The target is a polymerase nucleotidyl transferase domain-containing protein from the Terrabacteria group.

Target sequence: MTKAETETVKQLAIALPMNAIQSFCQRWQIAELSVFGSILRDDFNAESDVDFLYALKTNTRWRLSDLIDAEEELEKMLSRKVDLVGKTTIEQSHNWLRKQNILSSAKVIYEDE

Starting nanobody, numbered sequentially along the chain: EVQLVESGGGLVQPGRSLTLSCAASGFTIDLYFMGWYRQAPGKQRELVAAILIRTIEYADSVKGRFTISRDNAKNSIYLQMNSLRPEDTALYYCARGQRLFSVRIGVWGQGTQVTVSS

Structure prediction before any mutation:
């Protein structure tokens, strides 16, 4: 692991089940998975959602129903509410402030390769 | 206050058309997952049509007959329902994702009844 990847994992408010996350990303053909939001901050608590940002492998496409199913799987894995948000979806947004807040704060936890 | 208010339901004959409207207030809809769900008596609520940014999806049972649309200026979504069948009889709900870009539902409207019958 690079220094940045090690530092990112150690800065999370909770430990994530990284073997299960790796398997999940491989099965869903995710090229990159990041966390953002309160899991990166001191105000994270037992009621906090875990927010994920994903990018799919080249030539992989999901329907909205696939996204819903993948999110539900993560919720069961973590026993918490989860938001699973597409990097491409955010990049297509015209709301610069919210785009900047998510993309600049996200920390990569899984990367294919 | 975040609200979704559906309208346009009613009793129609098979084969006819109906347009449902959902007016949103307290937020702007453009970056939210927005969708139409329906619940027939004795059945679970099911997705009918949804839109997120530029992606649209329909349930297989309504493809080619129903069209979802979004008007950001009126802060509303619509469901154009053509060639209605008795099986389309249900309470139709407008729904919004919990947060921006989230497909997890966090807000429901009160529902509008659509009844397709002779």
């Amino acid at each position: 692991m690079t220094k940045a990847e090690t530092e990112t994992v150690k800065q999370l408010a909770i430990a994530l089940p990284m073997n299960a996350i790796q398997s999940f990303c491989q099965r869903w053909q995710i090229a990159e998975l990041s966390v953002f939001g309160s899991i990166l901050r001191d105000d994270f608590n037992a009621e906090s959602d875990v927010d994920f940002l994903y990018a799919l492998k080249t030539n992989t496409r999901w329907r909205l129903s696939d996204l819903i199913d993948a999110e539900e799987e993560l919720e069961k894995m973590l026993s918490r509410k989860v938001d699973l948000v597409g990097k491409t979806t955010i990049e297509q947004s015209h709301n610069w402030l919210r785009k900047q807040n998510i993309l600049s704060s996200a920390k990569v936890i899984y990367e294919d390769e | 206050e975040v609200q979704l208010v559906e309208s346009g339901g009613g009793l129609v004959q098979p084969g006819r058309s109906l347009t449902l409207s959902c007016a949103a207030s307290g937020f702007t809809i453009d970056l939210y997952f927005m969708g139409w769900y329906r619940q027939a008596p004795g059945k679970q609520r099911e997705l009918v049509a949804a839109i997120l940014i530029r992606t649209i999806e329909y349930a297989d049972s309504v493809k080619g007959r129903f069209t979802i649309s979004r008007d950001n200026a009126k802060n509303s979504i619509y469901l154009q329902m053509n060639s209605l069948r008795p099986e389309d009889t249900a309470l139709y709900y407008c729904a919004r994702g919990q947060r921006l870009f989230s497909v997890r539902i966090g807000v429901w409207g009160q529902g509008t009844q659509v009844t397709v019958s002779s």

Every structure and every effect on binding here is a computed prediction, not a measurement.

Is p.Thr55Val, in the binder's CDR2, a gain-of-affinity substitution? No, it reduces predicted affinity. Thr55 rests against target Leu64, and with valine the nanobody cannot be placed reliably. A methyl in place of a hydroxyl might seem to suit a leucine neighbour, so this contact does not explain the loss.

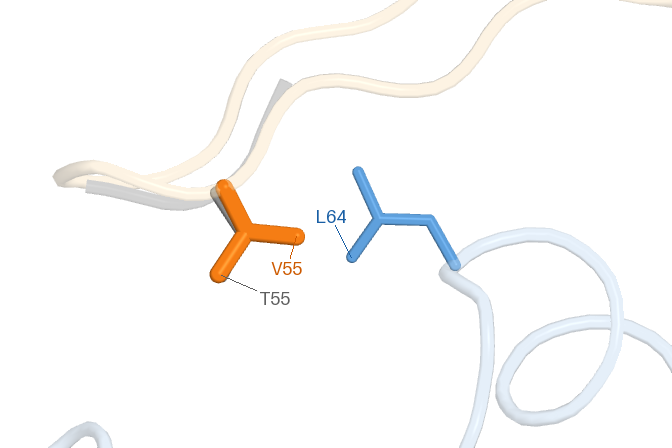
The p.Thr55Val substitution beside target Leu64, with the old side chain gray, the new one orange and the target blue. Throughout, dashed lines are the polar contacts of just the one model drawn; the text goes by what most predictions agree on, which may be fewer bonds.

Would p.Arg104Leu, in CDR3, compromise the binder's hold on the target? Yes, the modelled hold weakens. Arg104 forms salt bridges with target Asp49, Glu75 and Asp83 and hydrogen-bonds to the Val82 backbone. The leucine design has no dependable pose, plausibly because a hydrocarbon side chain cannot satisfy this acidic patch.

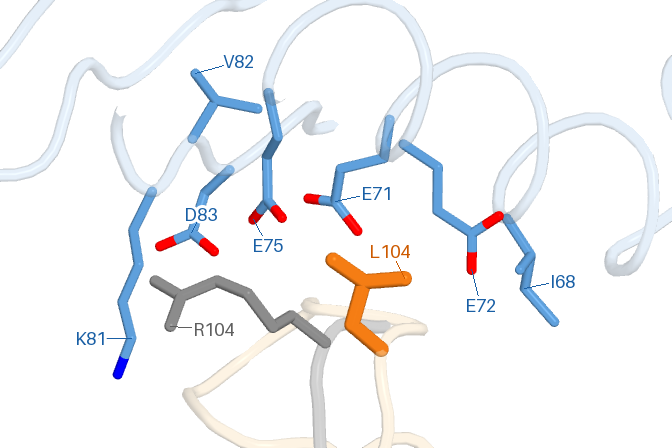
The p.Arg104Leu substitution with target Glu75, Lys81, Val82 and Asp83.

Do p.Thr55Tyr and p.Phe101Trp together improve complementarity at the interface? No, predicted binding worsens. Thr55 touches target Leu64, while Phe101 in CDR3 nestles among target Val85, Thr89, Ile90, Ser93 and Ile102. The added bulk may be hard to accommodate, but the new pose is uncertain and neither substitution can be blamed alone.

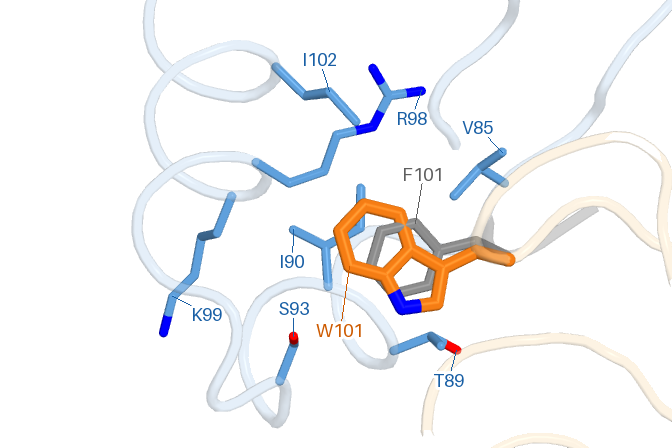
The p.Phe101Trp substitution among target Val85, Thr89, Ile90, Ser93 and Ile102.

Does pairing p.Phe101Trp with p.Arg104Lys gain affinity? No, computed affinity falls sharply, and no trustworthy pose emerges. Lysine keeps the positive charge but lacks arginine's broad hydrogen-bonding group, which the target's acidic patch may need. The larger ring at binder position 101 could also contribute.

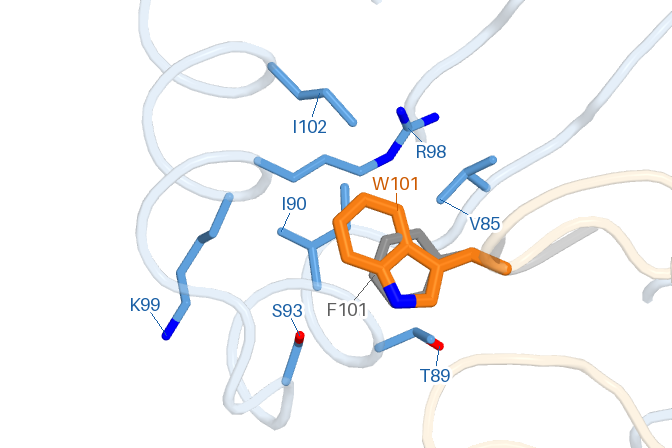
The p.Phe101Trp substitution of this pair, with target Val85, Ile90, Arg98 and Ile102.

Would p.Leu100Pro, in CDR3, loosen the binder's hold? Unlikely; the hold is predicted to tighten greatly, and this design becomes the current lead. Proline lies against target Arg98 just as leucine does, and binder Leu31 even loses its contact with target Ser93. The contacts do not account for the gain; perhaps proline's rigid ring steadies the loop in a shape suited to binding.

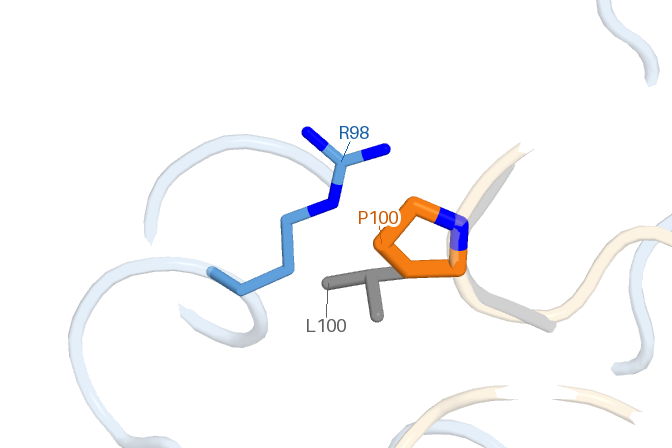
The p.Leu100Pro substitution beside target Arg98.

Does p.Ile53Thr, in CDR2, improve the fit to the target? No, modelled binding is much worse. Ile53 lies across target Thr89, Gln92 and Ser93. Threonine keeps the Thr89 contact and hydrogen-bonds to Gln92 but no longer reaches Ser93, suggesting that the new bond is a poor trade for isoleucine's wider nonpolar surface.

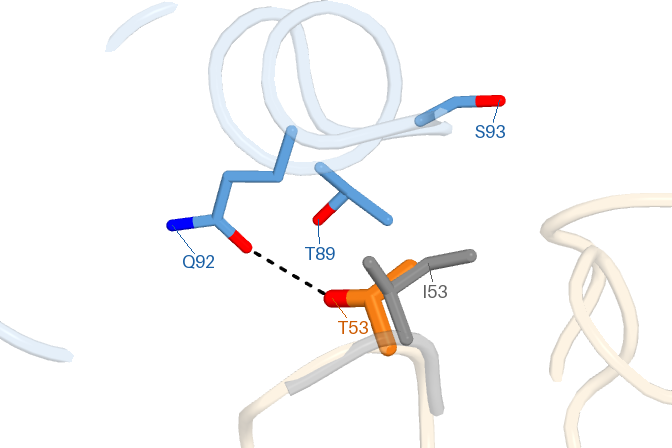
The p.Ile53Thr substitution with target Thr89, Gln92 and Ser93.

Are p.Ala50Gly and p.Glu57Ala, both in CDR2, a gain-of-affinity pair? No, expected affinity drops steeply. Ala50 only grazes target Leu64, but Glu57 forms a salt bridge with target Arg63 and hydrogen-bonds to Ser65 and the backbone of Leu64 and Ser65. The new design has no reliable placement. Losing the carboxylate is a likely cause, although glycine may also loosen the local fold.

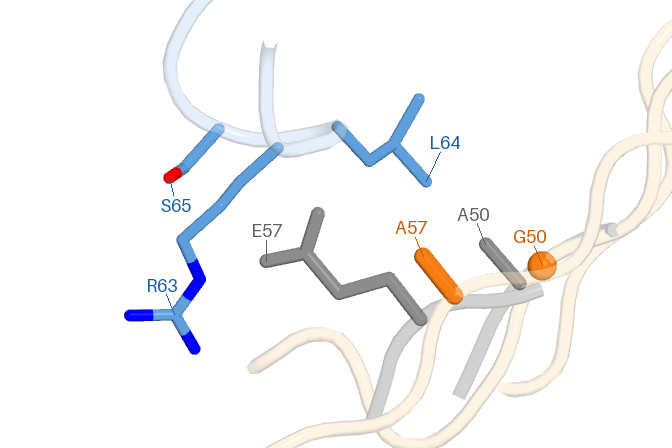
The p.Ala50Gly and p.Glu57Ala substitutions with target Arg63, Leu64 and Ser65.

Would p.Thr55Val with p.Arg104His compromise the hold? Yes, the predicted hold weakens severely, leaving the pose in doubt. Valine beside target Leu64 is already unfavorable alone. Histidine, short and mostly uncharged, probably cannot replace arginine's salt bridges to target Asp49, Glu75 and Asp83.

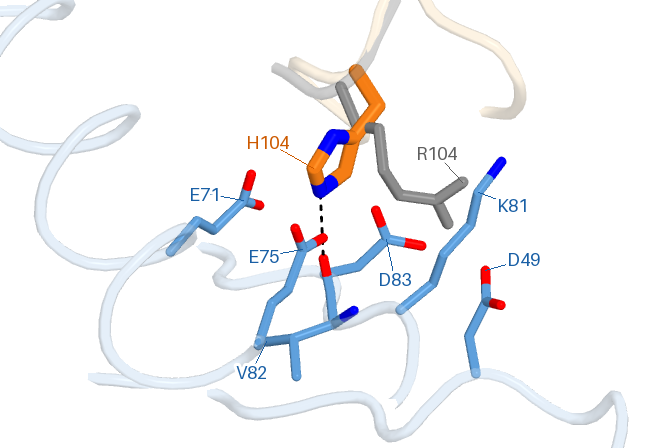
The p.Arg104His substitution with target Asp49, Glu75, Lys81 and Asp83.

Does p.Glu57Asp improve complementarity? Yes, computed binding improves, and the substitution joins Pro100 in the current lead. Aspartate keeps the salt bridge to target Arg63 and the hydrogen bonds to Leu64 and Ser65, giving up only the packing against Ser65. With no contact added, one possible explanation is that a shorter side chain sacrifices less freedom to make the same bonds.

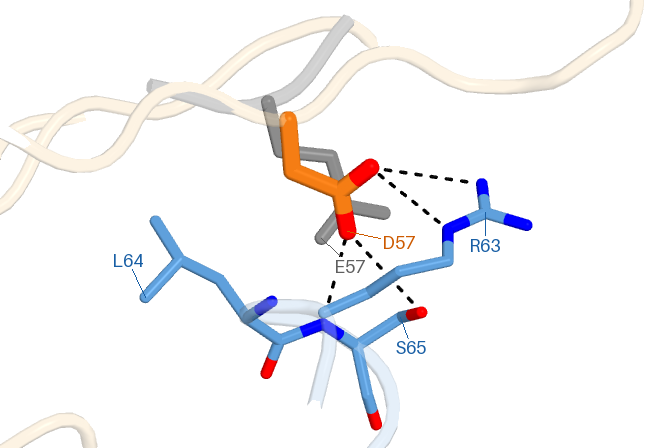
The p.Glu57Asp substitution with target Arg63, Leu64 and Ser65.

Is p.Leu52Gln, in CDR2, a gain-of-affinity substitution? No, it lowers predicted affinity. Both side chains touch target Leu64 and Thr89, but with glutamine, binder Ile53 loses contact with target Ser93. A polar amide is probably a poorer partner for the target's leucine.

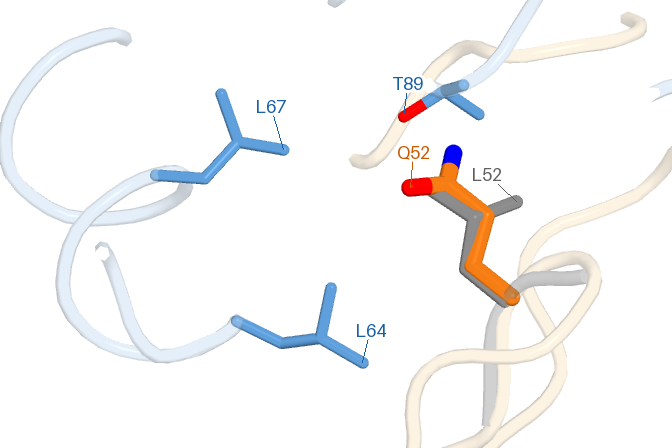
The p.Leu52Gln substitution with target Leu64, Leu67 and Thr89.

Would p.Leu31Tyr, in CDR1, weaken the binder's grip? Unlikely; the modelled grip stays about the same, and the current lead stands. Leucine touches target Asn95, and tyrosine reaches Ser93 as well. Extra packing on this polar loop seems to add little.

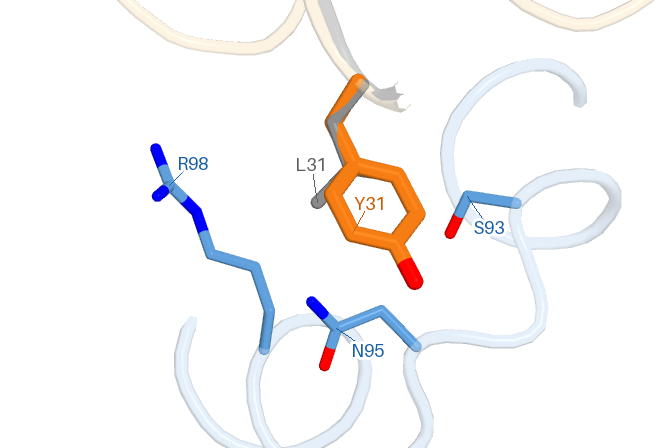
The p.Leu31Tyr substitution with target Ser93, Asn95 and Arg98.

Does p.Arg104Trp make the surfaces more complementary? No, predicted binding worsens greatly. Tryptophan leans on target Glu75 and Lys81, but the salt bridges to Asp49, Glu75 and Asp83 disappear, as does the hydrogen bond to the Val82 backbone. Bulk apparently cannot stand in for those polar bonds.

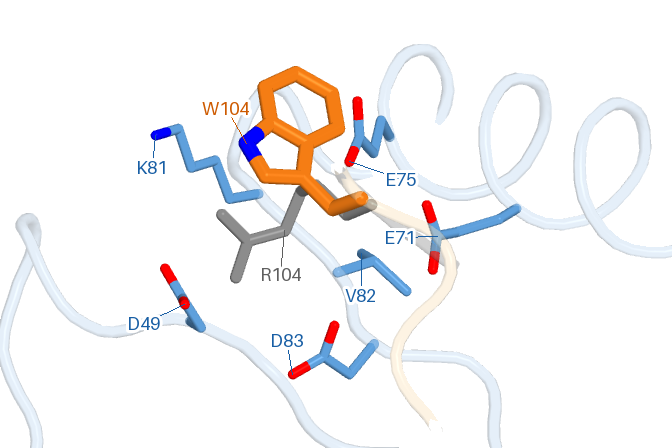
The p.Arg104Trp substitution with target Asp49, Glu75, Lys81 and Asp83.

Do p.Leu31Asp and p.Thr55Asp together gain affinity? Yes, computed affinity improves, and both enter the current lead. Binder position 31 trades its contact with target Asn95 for a hydrogen bond to Ser93 and a salt bridge with Arg98, while binder Asp55 still touches target Leu64. Elsewhere, binder Ile53 parts from target Ser93, and binder Arg54 loses a hydrogen bond to target His94. The new charge pair is a tempting explanation, but neither substitution is tested alone.

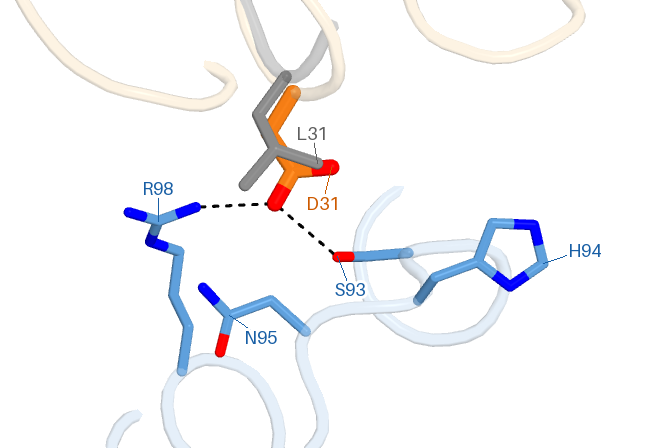
The p.Leu31Asp substitution with target Ser93, His94, Asn95 and Arg98.

Would p.Asp57Arg compromise the hold? Yes, the expected hold is far weaker. Arginine still touches target Leu64 and finds the Trp62 backbone, but forfeits the Arg63 salt bridge and the hydrogen bonds to Leu64 and Ser65. Binder Leu52 and Asp55 also leave target Leu64, and binder Tyr58 loses its backbone hydrogen bond to target Arg63. Reversing the charge seems to unseat much of CDR2.

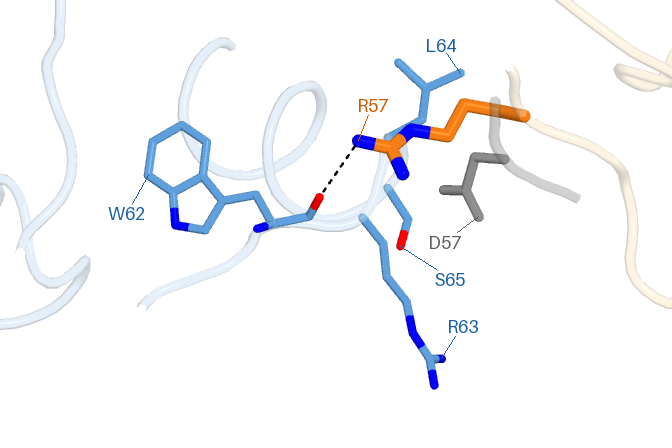
The p.Asp57Arg substitution with target Trp62, Arg63, Leu64 and Ser65.

Do p.Phe101Leu and p.Ser102Arg improve the fit of CDR3? No, modelled binding worsens. Leucine keeps target Val85, Ile90 and Arg98 within reach but misses Ser93 and Ile102. Arginine replaces serine's hydrogen bond to target Asp83 with simple packing, forming no salt bridge despite the opposite charges. Either loss could be responsible.

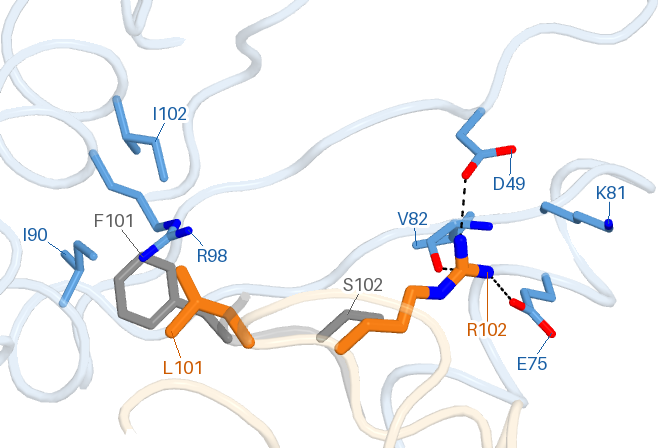
The p.Phe101Leu and p.Ser102Arg substitutions with target Asp49, Val82, Ile90, Arg98 and Ile102.

Is p.Phe101Trp with p.Arg104Glu a gain-of-affinity combination? No, predicted affinity declines. Tryptophan retains phenylalanine's contacts and adds target Thr89. Glutamate pairs with target Lys81, but it gives up arginine's salt bridges and sits near the like charges of target Glu71 and Glu75. Binder Asp31 also loses target Arg98, and binder Ile53 loses target Thr89. The charge mismatch probably matters, though tryptophan's share is unknown.

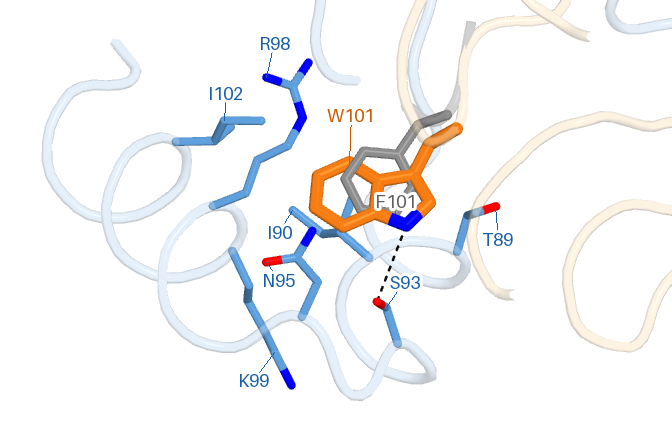
The p.Phe101Trp substitution with target Thr89, Ile90, Ser93, Arg98 and Ile102.

Would p.Pro100Asp loosen the hold? Unlikely; the computed hold is about the same, so the current lead keeps proline. Aspartate turns the packing against target Arg98 into a salt bridge, but binder Asp31 loses its own bridge to that residue, and binder Arg99 now sits near its like charge. These effects may cancel, and the result suggests that proline's ring is not essential here.

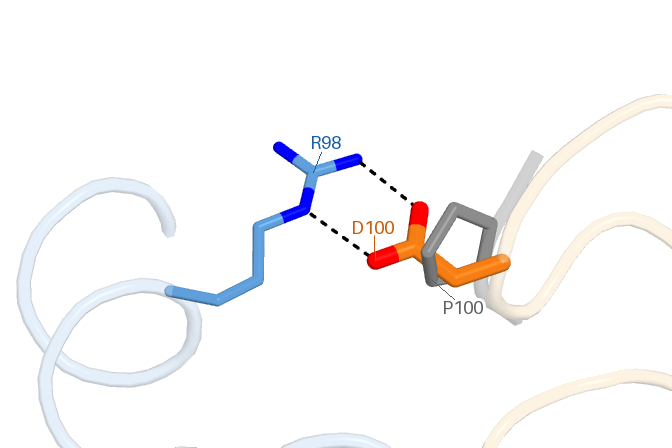
The p.Pro100Asp substitution beside target Arg98.

The best design overall carries p.Leu31Asp, p.Thr55Asp, p.Glu57Asp and p.Leu100Pro. Its interface is modelled with confidence, and it is predicted to bind far better than the starting nanobody.

Final sequence: EVQLVESGGGLVQPGRSLTLSCAASGFTIDDYFMGWYRQAPGKQRELVAAILIRDIDYADSVKGRFTISRDNAKNSIYLQMNSLRPEDTALYYCARGQRPFSVRIGVWGQGTQVTVSS

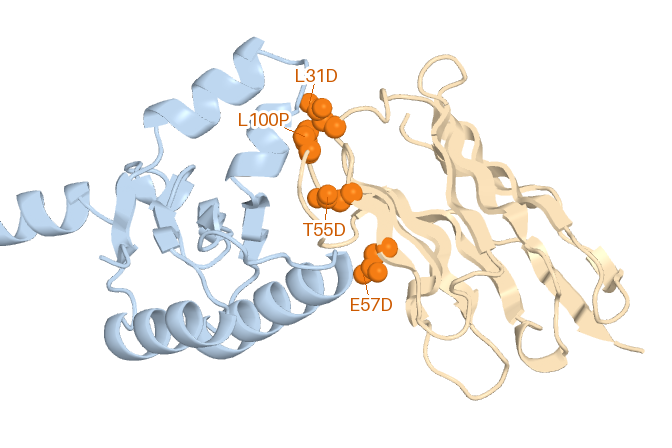
The whole final complex, with the target pale blue, the binder pale orange and the side chains that differ from the start as orange spheres.

What, then, does this target want from a binder? In CDR3, the predictions favor Arg104 facing the target's acidic Asp49, Glu75 and Asp83, and Phe101 against its nonpolar Val85, Ile90 and Ile102. Binder Arg99 and Ser102 add polar bonds to target Asp83, while position 100 does well with proline, or about equally with aspartate.

In CDR2, they favor a carboxylate at 57, preferably aspartate, for the target's Arg63 to Ser65 stretch, and nonpolar Leu52 and Ile53 around target Thr89. Aspartates at binder positions 31 and 55 are favored as a pair, the former meeting target Ser93 and Arg98.

The predictions argue against replacing the binder's Arg104, putting a positive charge at 57, making 52 or 53 polar, or using valine at 55. Designs that resize Phe101 or put arginine at 102 also fare worse, though always alongside another substitution, so that caution is less certain.